# Designing a minibinder against a Fur family regulator

The target is the ferric uptake regulator, a Fur family transcriptional regulator, from Flavobacteriaceae.

Target sequence: MNTLENILVEKKIKPTAMRLLVLKYLKQQDGAVSLADIEASFDQSDRVTIYRTVKTFESKGLLHSITTNNVTQYALCSQGCDEDKHHDTHLHFVCNKCKKTICLTQVSIPKIEIPQDFQLDDIEVVAKGICKECKS

Starting binder: ESFLIKFLEENPGYAIKFQKIMLSNVDEKEYEKAWDVLVKKGDIDLFEKEINDLMENEGFSKEEKKAVKIFLKLLKEFYKKNQ

The predicted pose of the binder on its target:
């Protein structure tokens, strides 16, 4: 894979200054982040600008959202997401101590079969506990 | 990393202010079109021309025009140093 510009173009997102900066920030994170986290990393930005950027990324399948305890966080999608679908099923680990949400992409999630008289729209897998950094 | 990314990282306050001013005055699709010139073609002179045209055709304040021109000057100087 290659430049931040190409990542955006592959998702049909036109590169602009803030889109490039926000994507760079997101790629540097090792877990999910809130809008407040993104806002704090950019001096003098306004919330509307950050919100619009994040929602554009989400709608185009570059980000997915995770909501726990009424706090919404965002993480970059792995491969396989598109603008109408979010197929990024992996384990999200929420640390009870530091409150970080960590994406454990190396952990296999077993196939979950839903009765045929139910319509499955989405699956989110969340584990809670103490992360590596807080355990030591 | 493209050197456009390097410029933006070295000048984030200017980039944020530039976008805020542009989107307050110009339709987002016109703003996106201008960026295509720089991102796809690397043509800083055409990018500057398109931004200046937008400023003359829209209701930018004098202070806003000054801030936009500062951003364009810094960006052009960065492109000259890295060619």

All structures and binding outcomes here were computed, not measured.

## E9T+P12Q

Binder E9 lay in helix 1 and P12 in helix 2, with no assignable contacts because the starting design could not be docked reliably. Mutating both brought a large predicted gain, and this candidate became the running best. T9 hydrogen-bonded to target K24, and Q12 rested against target F42. These contacts may have helped settle the binder, though neither mutation could be credited individually.

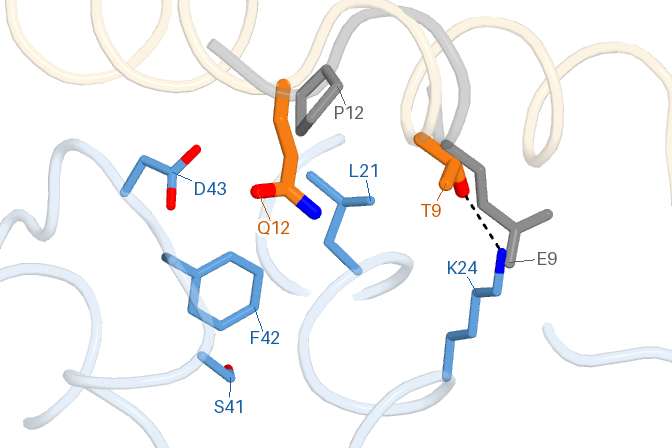
E9T+P12Q near target L21, K24 and F42, with old side chains gray, new ones orange and target residues blue. Dashes in these pictures mark polar contacts in a single prediction; the text counts only contacts that most of the models share.

## D27S+D36E

The binder's loop residue D27 had no lasting target contact, while D36 in helix 3 lay against target K14. The candidate outperformed the running best in silico and replaced it. S27 remained unengaged, E36 only grazed K14, and binder L4 gained contact with target L20. That added hydrophobic packing may have contributed.

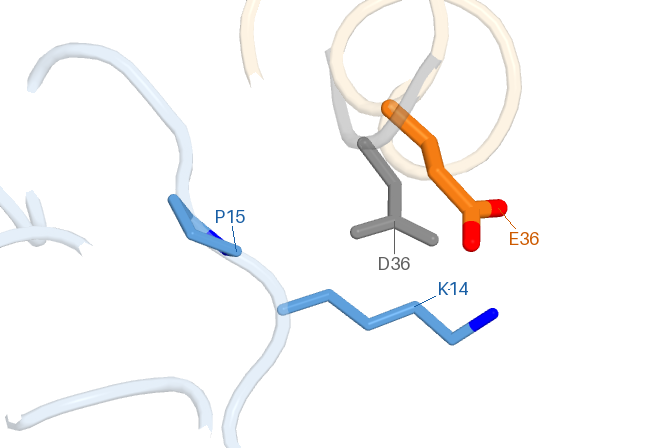
D36E beside target K14 and P15.

## Q12W+K20H

In binder helix 2, Q12 touched target L21 and F42, and K20 brushed target D46. The pair was predicted to be severely damaging and was dropped. W12 only skimmed target L21 and S41, H20 still brushed D46, and binder L4 lost target L20. Tryptophan may have fitted poorly, but removing a positive charge near D46 could also have mattered.

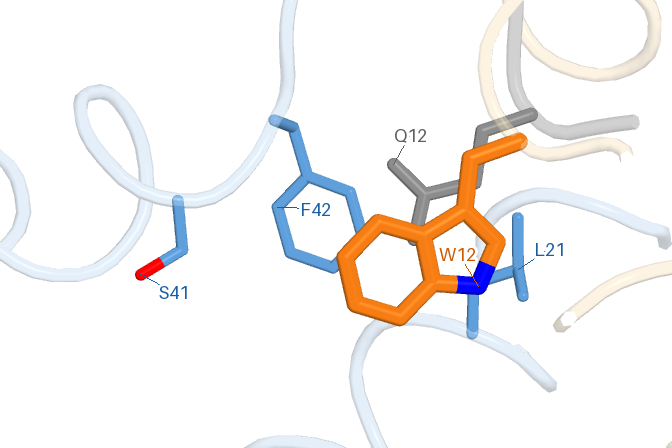
Q12W with target L21, S41 and F42.

## Q19N+W35F

Binder Q19 in helix 2 contacted target M18 and hydrogen-bonded to its backbone; W35 in helix 3 covered target T16 and A17. This candidate was expected to be a stronger binder and became the running best.

N19 kept the hydrogen bond and added target A17, while F35 extended its contacts to target P15 and L20. Binder Y31 gained a hydrogen bond to the A17 backbone and K20 settled against target D46, although binder I16 left target Q44 and S45. The two smaller side chains plausibly allowed a closer fit around A17.

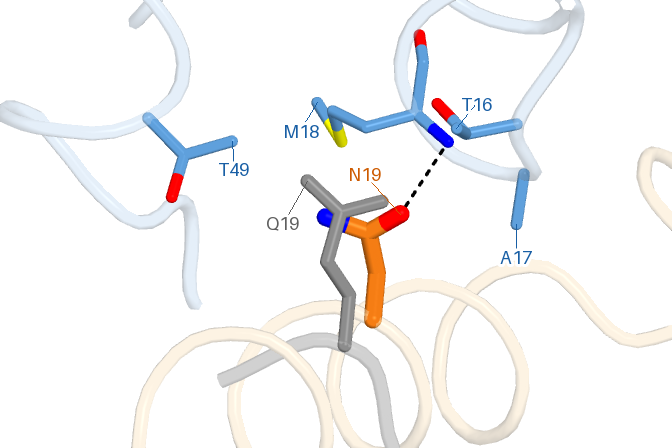
Q19N near target T16, A17 and M18.

## Q12K+F35K

Binder Q12 met target L21 and F42, and F35 covered target P15, T16, A17 and L20. Two lysines produced a large predicted loss and were rejected. No reliable docking remained, probably because charges suited these largely nonpolar surfaces poorly.

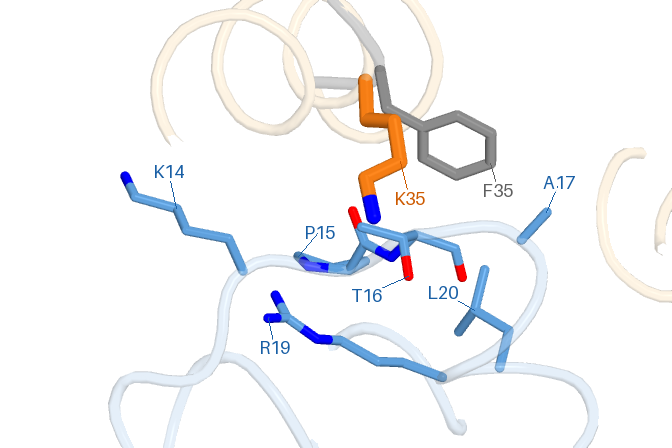
F35K, superimposed on the earlier design's pose, near target P15, T16, A17 and L20.

## I5M+D53E

Binder I5 in helix 1 nestled against target L4, E5 and L20, whereas D53 in helix 4 had no stable partner. The mutations were predicted to be tolerated, leaving the running best unchanged. M5 traded target E5 for K24, and E53 stayed unengaged. Methionine apparently preserved the hydrophobic contact with both leucines.

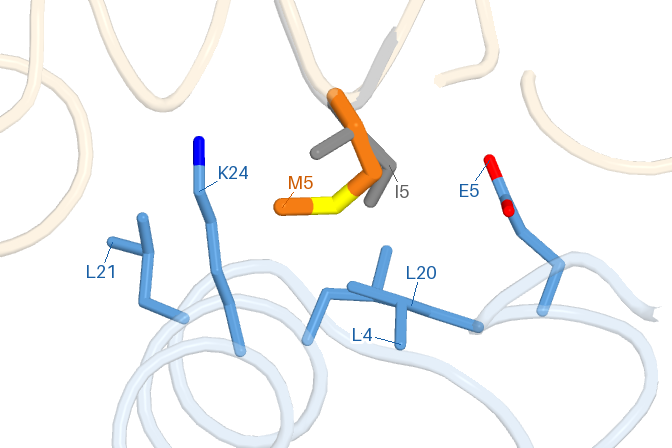
I5M among target L4, E5, L20 and K24.

## S2N+I5Y

The binder's loop residue S2 hydrogen-bonded to target E5, and I5 touched target L4, E5 and L20. This candidate underperformed badly in silico and was discarded. N2 lost the hydrogen bond, Y5 retained only the leucines, and binder E1 lost its salt bridge to target K24. The bulky ring or the missing serine bond may have unsettled the binder's N-terminus.

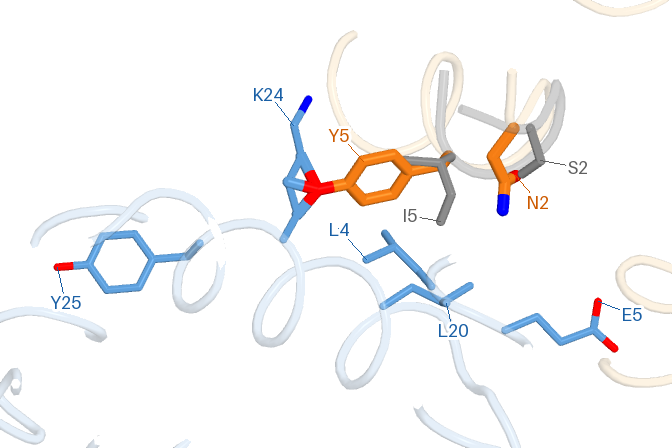
S2N+I5Y near target L4, E5, L20 and K24.

## E1Y+L8F

Binder E1 formed a salt bridge with target K24, while L8 in helix 1 sat against target A17, L20 and L21. The substitutions were predicted to diminish binding sharply and were not kept. The candidate could not be placed with confidence. Lost charge pairing, crowding by phenylalanine, or both could have been responsible.

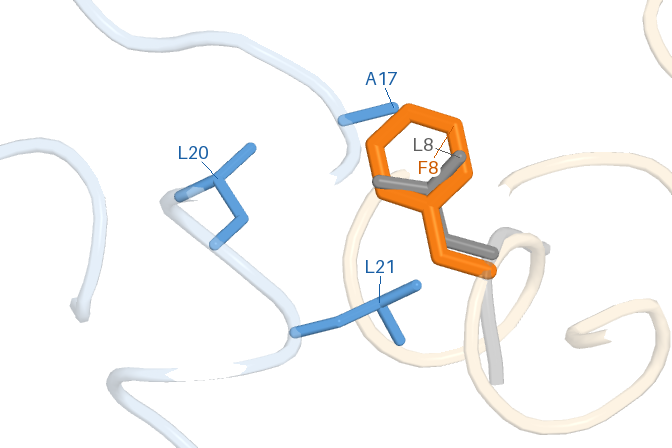
L8F with target A17, L20 and L21.

## I5M+T9V

Binder I5 touched target L4, E5 and L20, and T9 hydrogen-bonded to target K24. Predicted binding hardly moved, so the running best stood. M5 again reached both leucines and K24, while V9 leaned against K24. Valine has threonine's shape without its hydroxyl, suggesting that this hydrogen bond was dispensable.

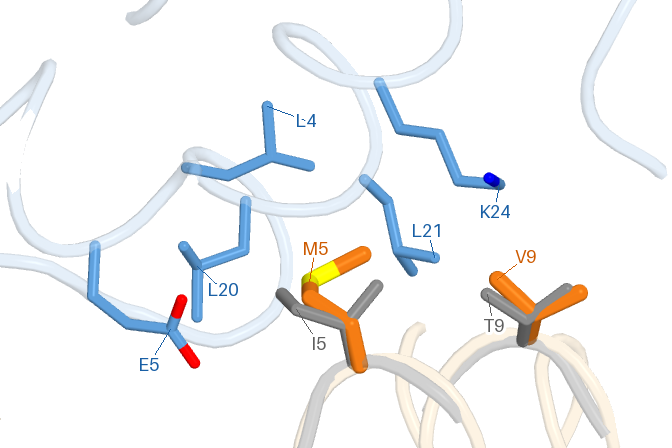
I5M+T9V near target L4, L20 and K24.

## E28Q+E32K

Binder E28 and E32 in helix 3 both formed salt bridges with target R19, and E32 also touched target K14. A much weaker binder was expected, and the pair was rejected. Q28 had no lasting contact, while K32 still touched K14 but brought a positive charge close to R19. Replacing two attractions with a repulsion probably explained the loss.

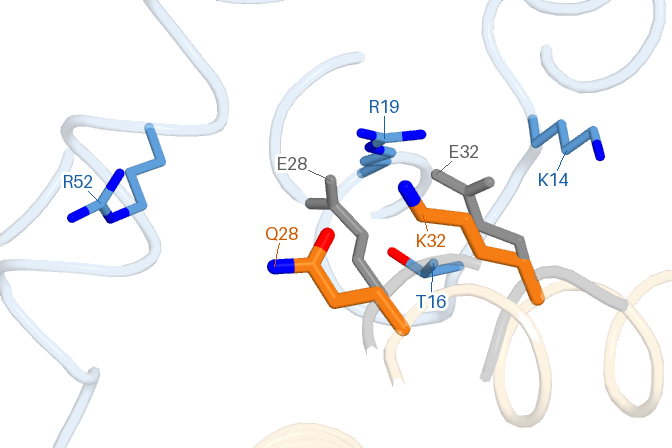
E28Q+E32K near target K14 and R19.

## L4Q+E32L

Binder L4 in helix 1 lay against target L20, and E32 engaged target K14 and R19. The result was a steep predicted loss, so neither mutation was retained. Q4 merely brushed target E5, and L32 kept K14 but could not pair with R19. Binder E36, which had formed a salt bridge with K14 in the running best, lost it. Both hydrophobic packing and charge pairing seemed to suffer.

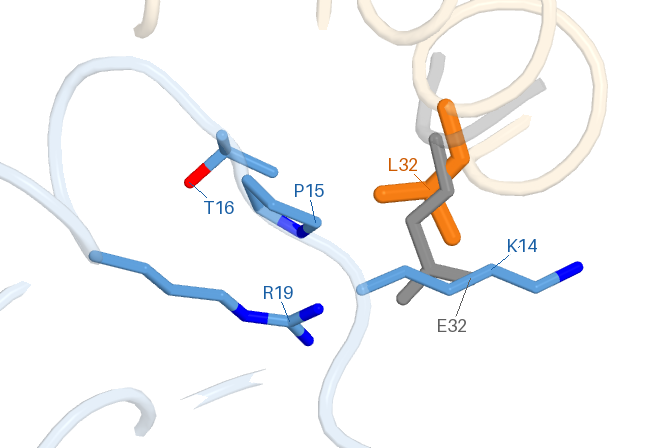
E32L beside target K14 and R19.

## Y14K+G59K

Neither binder Y14 in helix 2 nor G59 in a loop contacted the target consistently. The candidate was predicted to be neutral and was not adopted. Neither lysine found a partner, which likely explained the lack of effect.

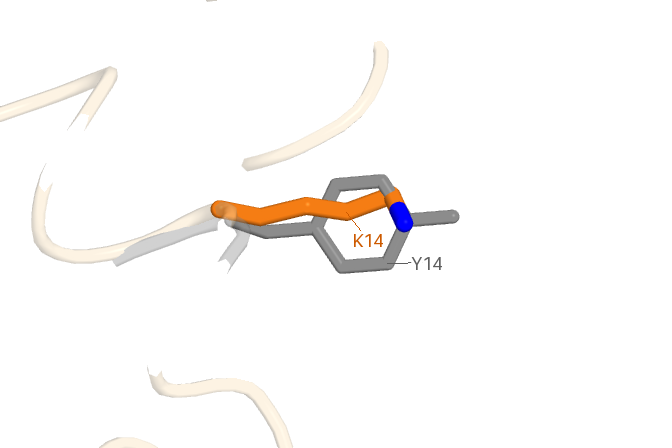
Y14K, with no target residue near enough to draw.

## Q12P+I70D

Binder Q12 contacted target L21 and F42; I70 in helix 5 had no steady partner. Both mutations together were predicted to be tolerated, and the running best stayed. P12 only grazed L21, D70 remained unengaged, and binder T9 touched target K24 without hydrogen bonding. Since restoring proline made so little difference, Q12's contacts appeared inessential in this background.

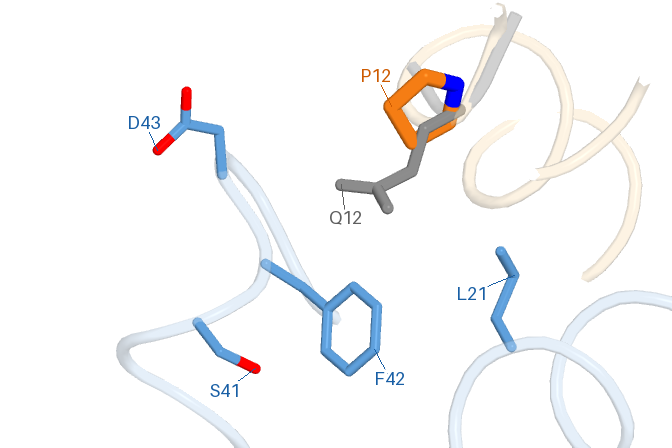
Q12P near target L21 and F42.

## L4Y+Y31L

Binder L4 touched target L20, while Y31 in helix 3 rested on target T16 and hydrogen-bonded to the target's A17 backbone. This combination was predicted to be highly damaging and was set aside. No dependable binding orientation emerged. Leucine could not supply tyrosine's side-chain hydrogen bond, and Y4 may have been too bulky.

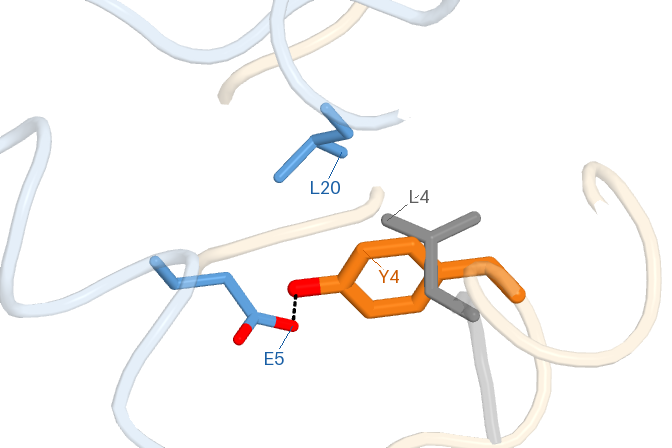
L4Y near target E5 and L20.

## I5M+D45P

Binder I5 contacted target L4, E5 and L20, and D45 in helix 4 lacked a stable target contact. The candidate matched the running best in silico without displacing it. M5 again exchanged E5 for K24, P45 stayed unengaged, and binder L8 lost target L21. That particular contact seemed expendable.

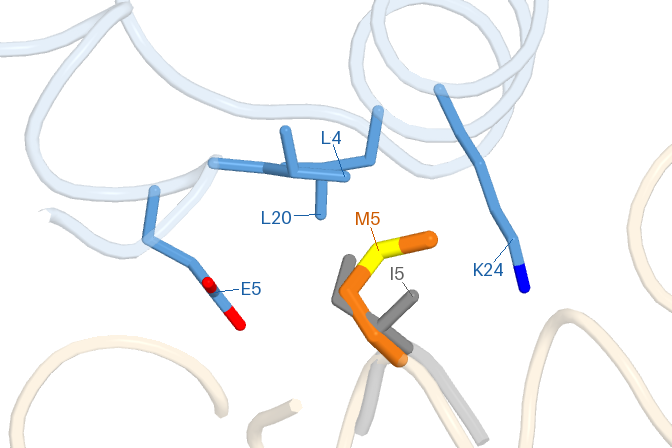
I5M with target L4, E5, L20 and K24.

## I5M+L23E

Binder I5 lay against target L4, E5 and L20, while L23 in helix 2 skimmed target T49. There was no clear predicted gain or loss, and the running best remained. M5 behaved as before, and E23 hydrogen-bonded to T49. At the interface's edge, such a bond may only have replaced one with water.

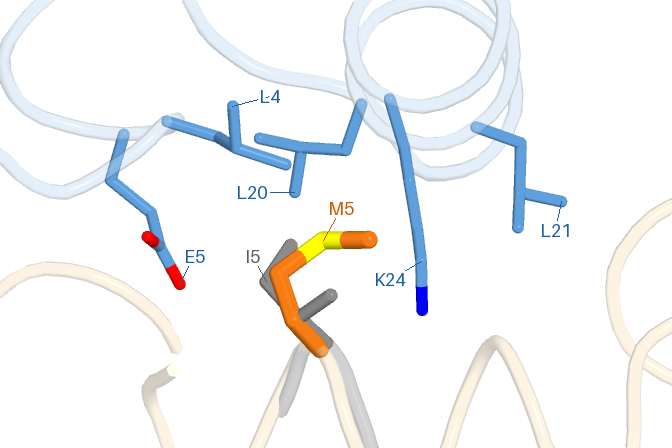
I5M near target L4, L20, L21 and K24.

## I5V+E36M

Binder I5 touched target L4, E5 and L20, and E36 formed a salt bridge with target K14. The pair was predicted to be tolerated but was not carried forward. V5 retained both leucines, and M36 lay along target K14 and P15. Nonpolar contact may have compensated for the lost salt bridge.

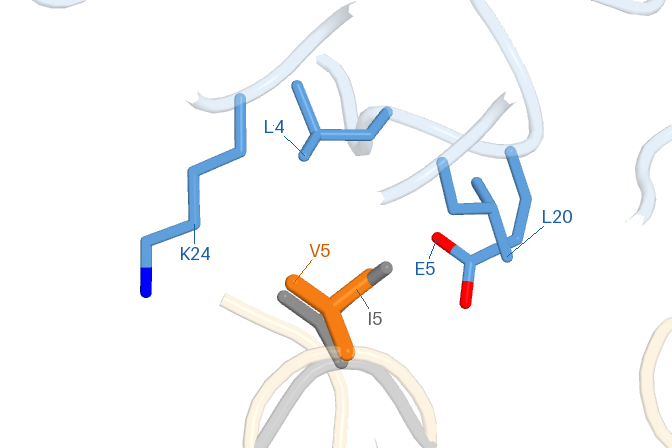
I5V beside target L4, E5 and L20.

## E1W+E28W

Binder E1 and E28 formed salt bridges with target K24 and R19, respectively. Two tryptophans were predicted to diminish binding greatly and were rejected. W1 found no lasting partner, W28 rested against R19, and binder T9 lost its hydrogen bond to K24. Aromatic contact apparently could not make up for two lost charge pairs.

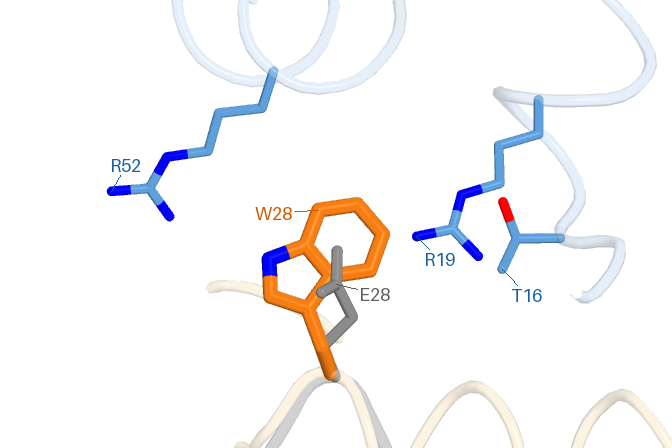
E28W near target T16, R19 and R52.

## The final design

The overall best carried E9T+P12Q+Q19N+D27S+W35F+D36E. It had a confidently modelled interface and was expected to be a far stronger binder than the starting design.

Final binder: ESFLIKFLTENQGYAIKFNKIMLSNVSEKEYEKAFEVLVKKGDIDLFEKEINDLMENEGFSKEEKKAVKIFLKLLKEFYKKNQ

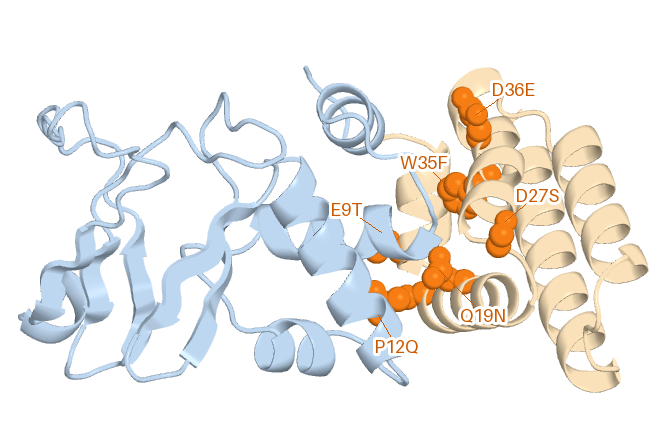
The final complex, with the target pale blue, the binder pale orange and mutated side chains as orange spheres.

## What the target wants

Because mutations came in pairs, preferences at individual positions remained inferences. The predictions favored a hydrophobic core of binder L4, I5, L8 and F35 around target L20, with methionine or valine also accepted at position 5. Alongside it, binder N19 and Y31 supplied hydrogen bonds to the target backbone at M18 and A17, and I16 covered target M18 and F42.

The predictions also favored acidic side chains at binder positions 28 and 32, facing target R19, and at position 1, facing target K24, with a small hydrogen-bonding serine at position 2 for target E5. Binder positions 9, 23 and 36 were more flexible, accepting valine, glutamate and methionine, respectively.

The changes to avoid were those found in large predicted losses: aromatic rings at binder positions 4, 5 or 8, glutamine at 4, lysine or tryptophan at 12, lysine at 35, and removal of S2, K20, Y31 or the glutamates facing target R19 and K24.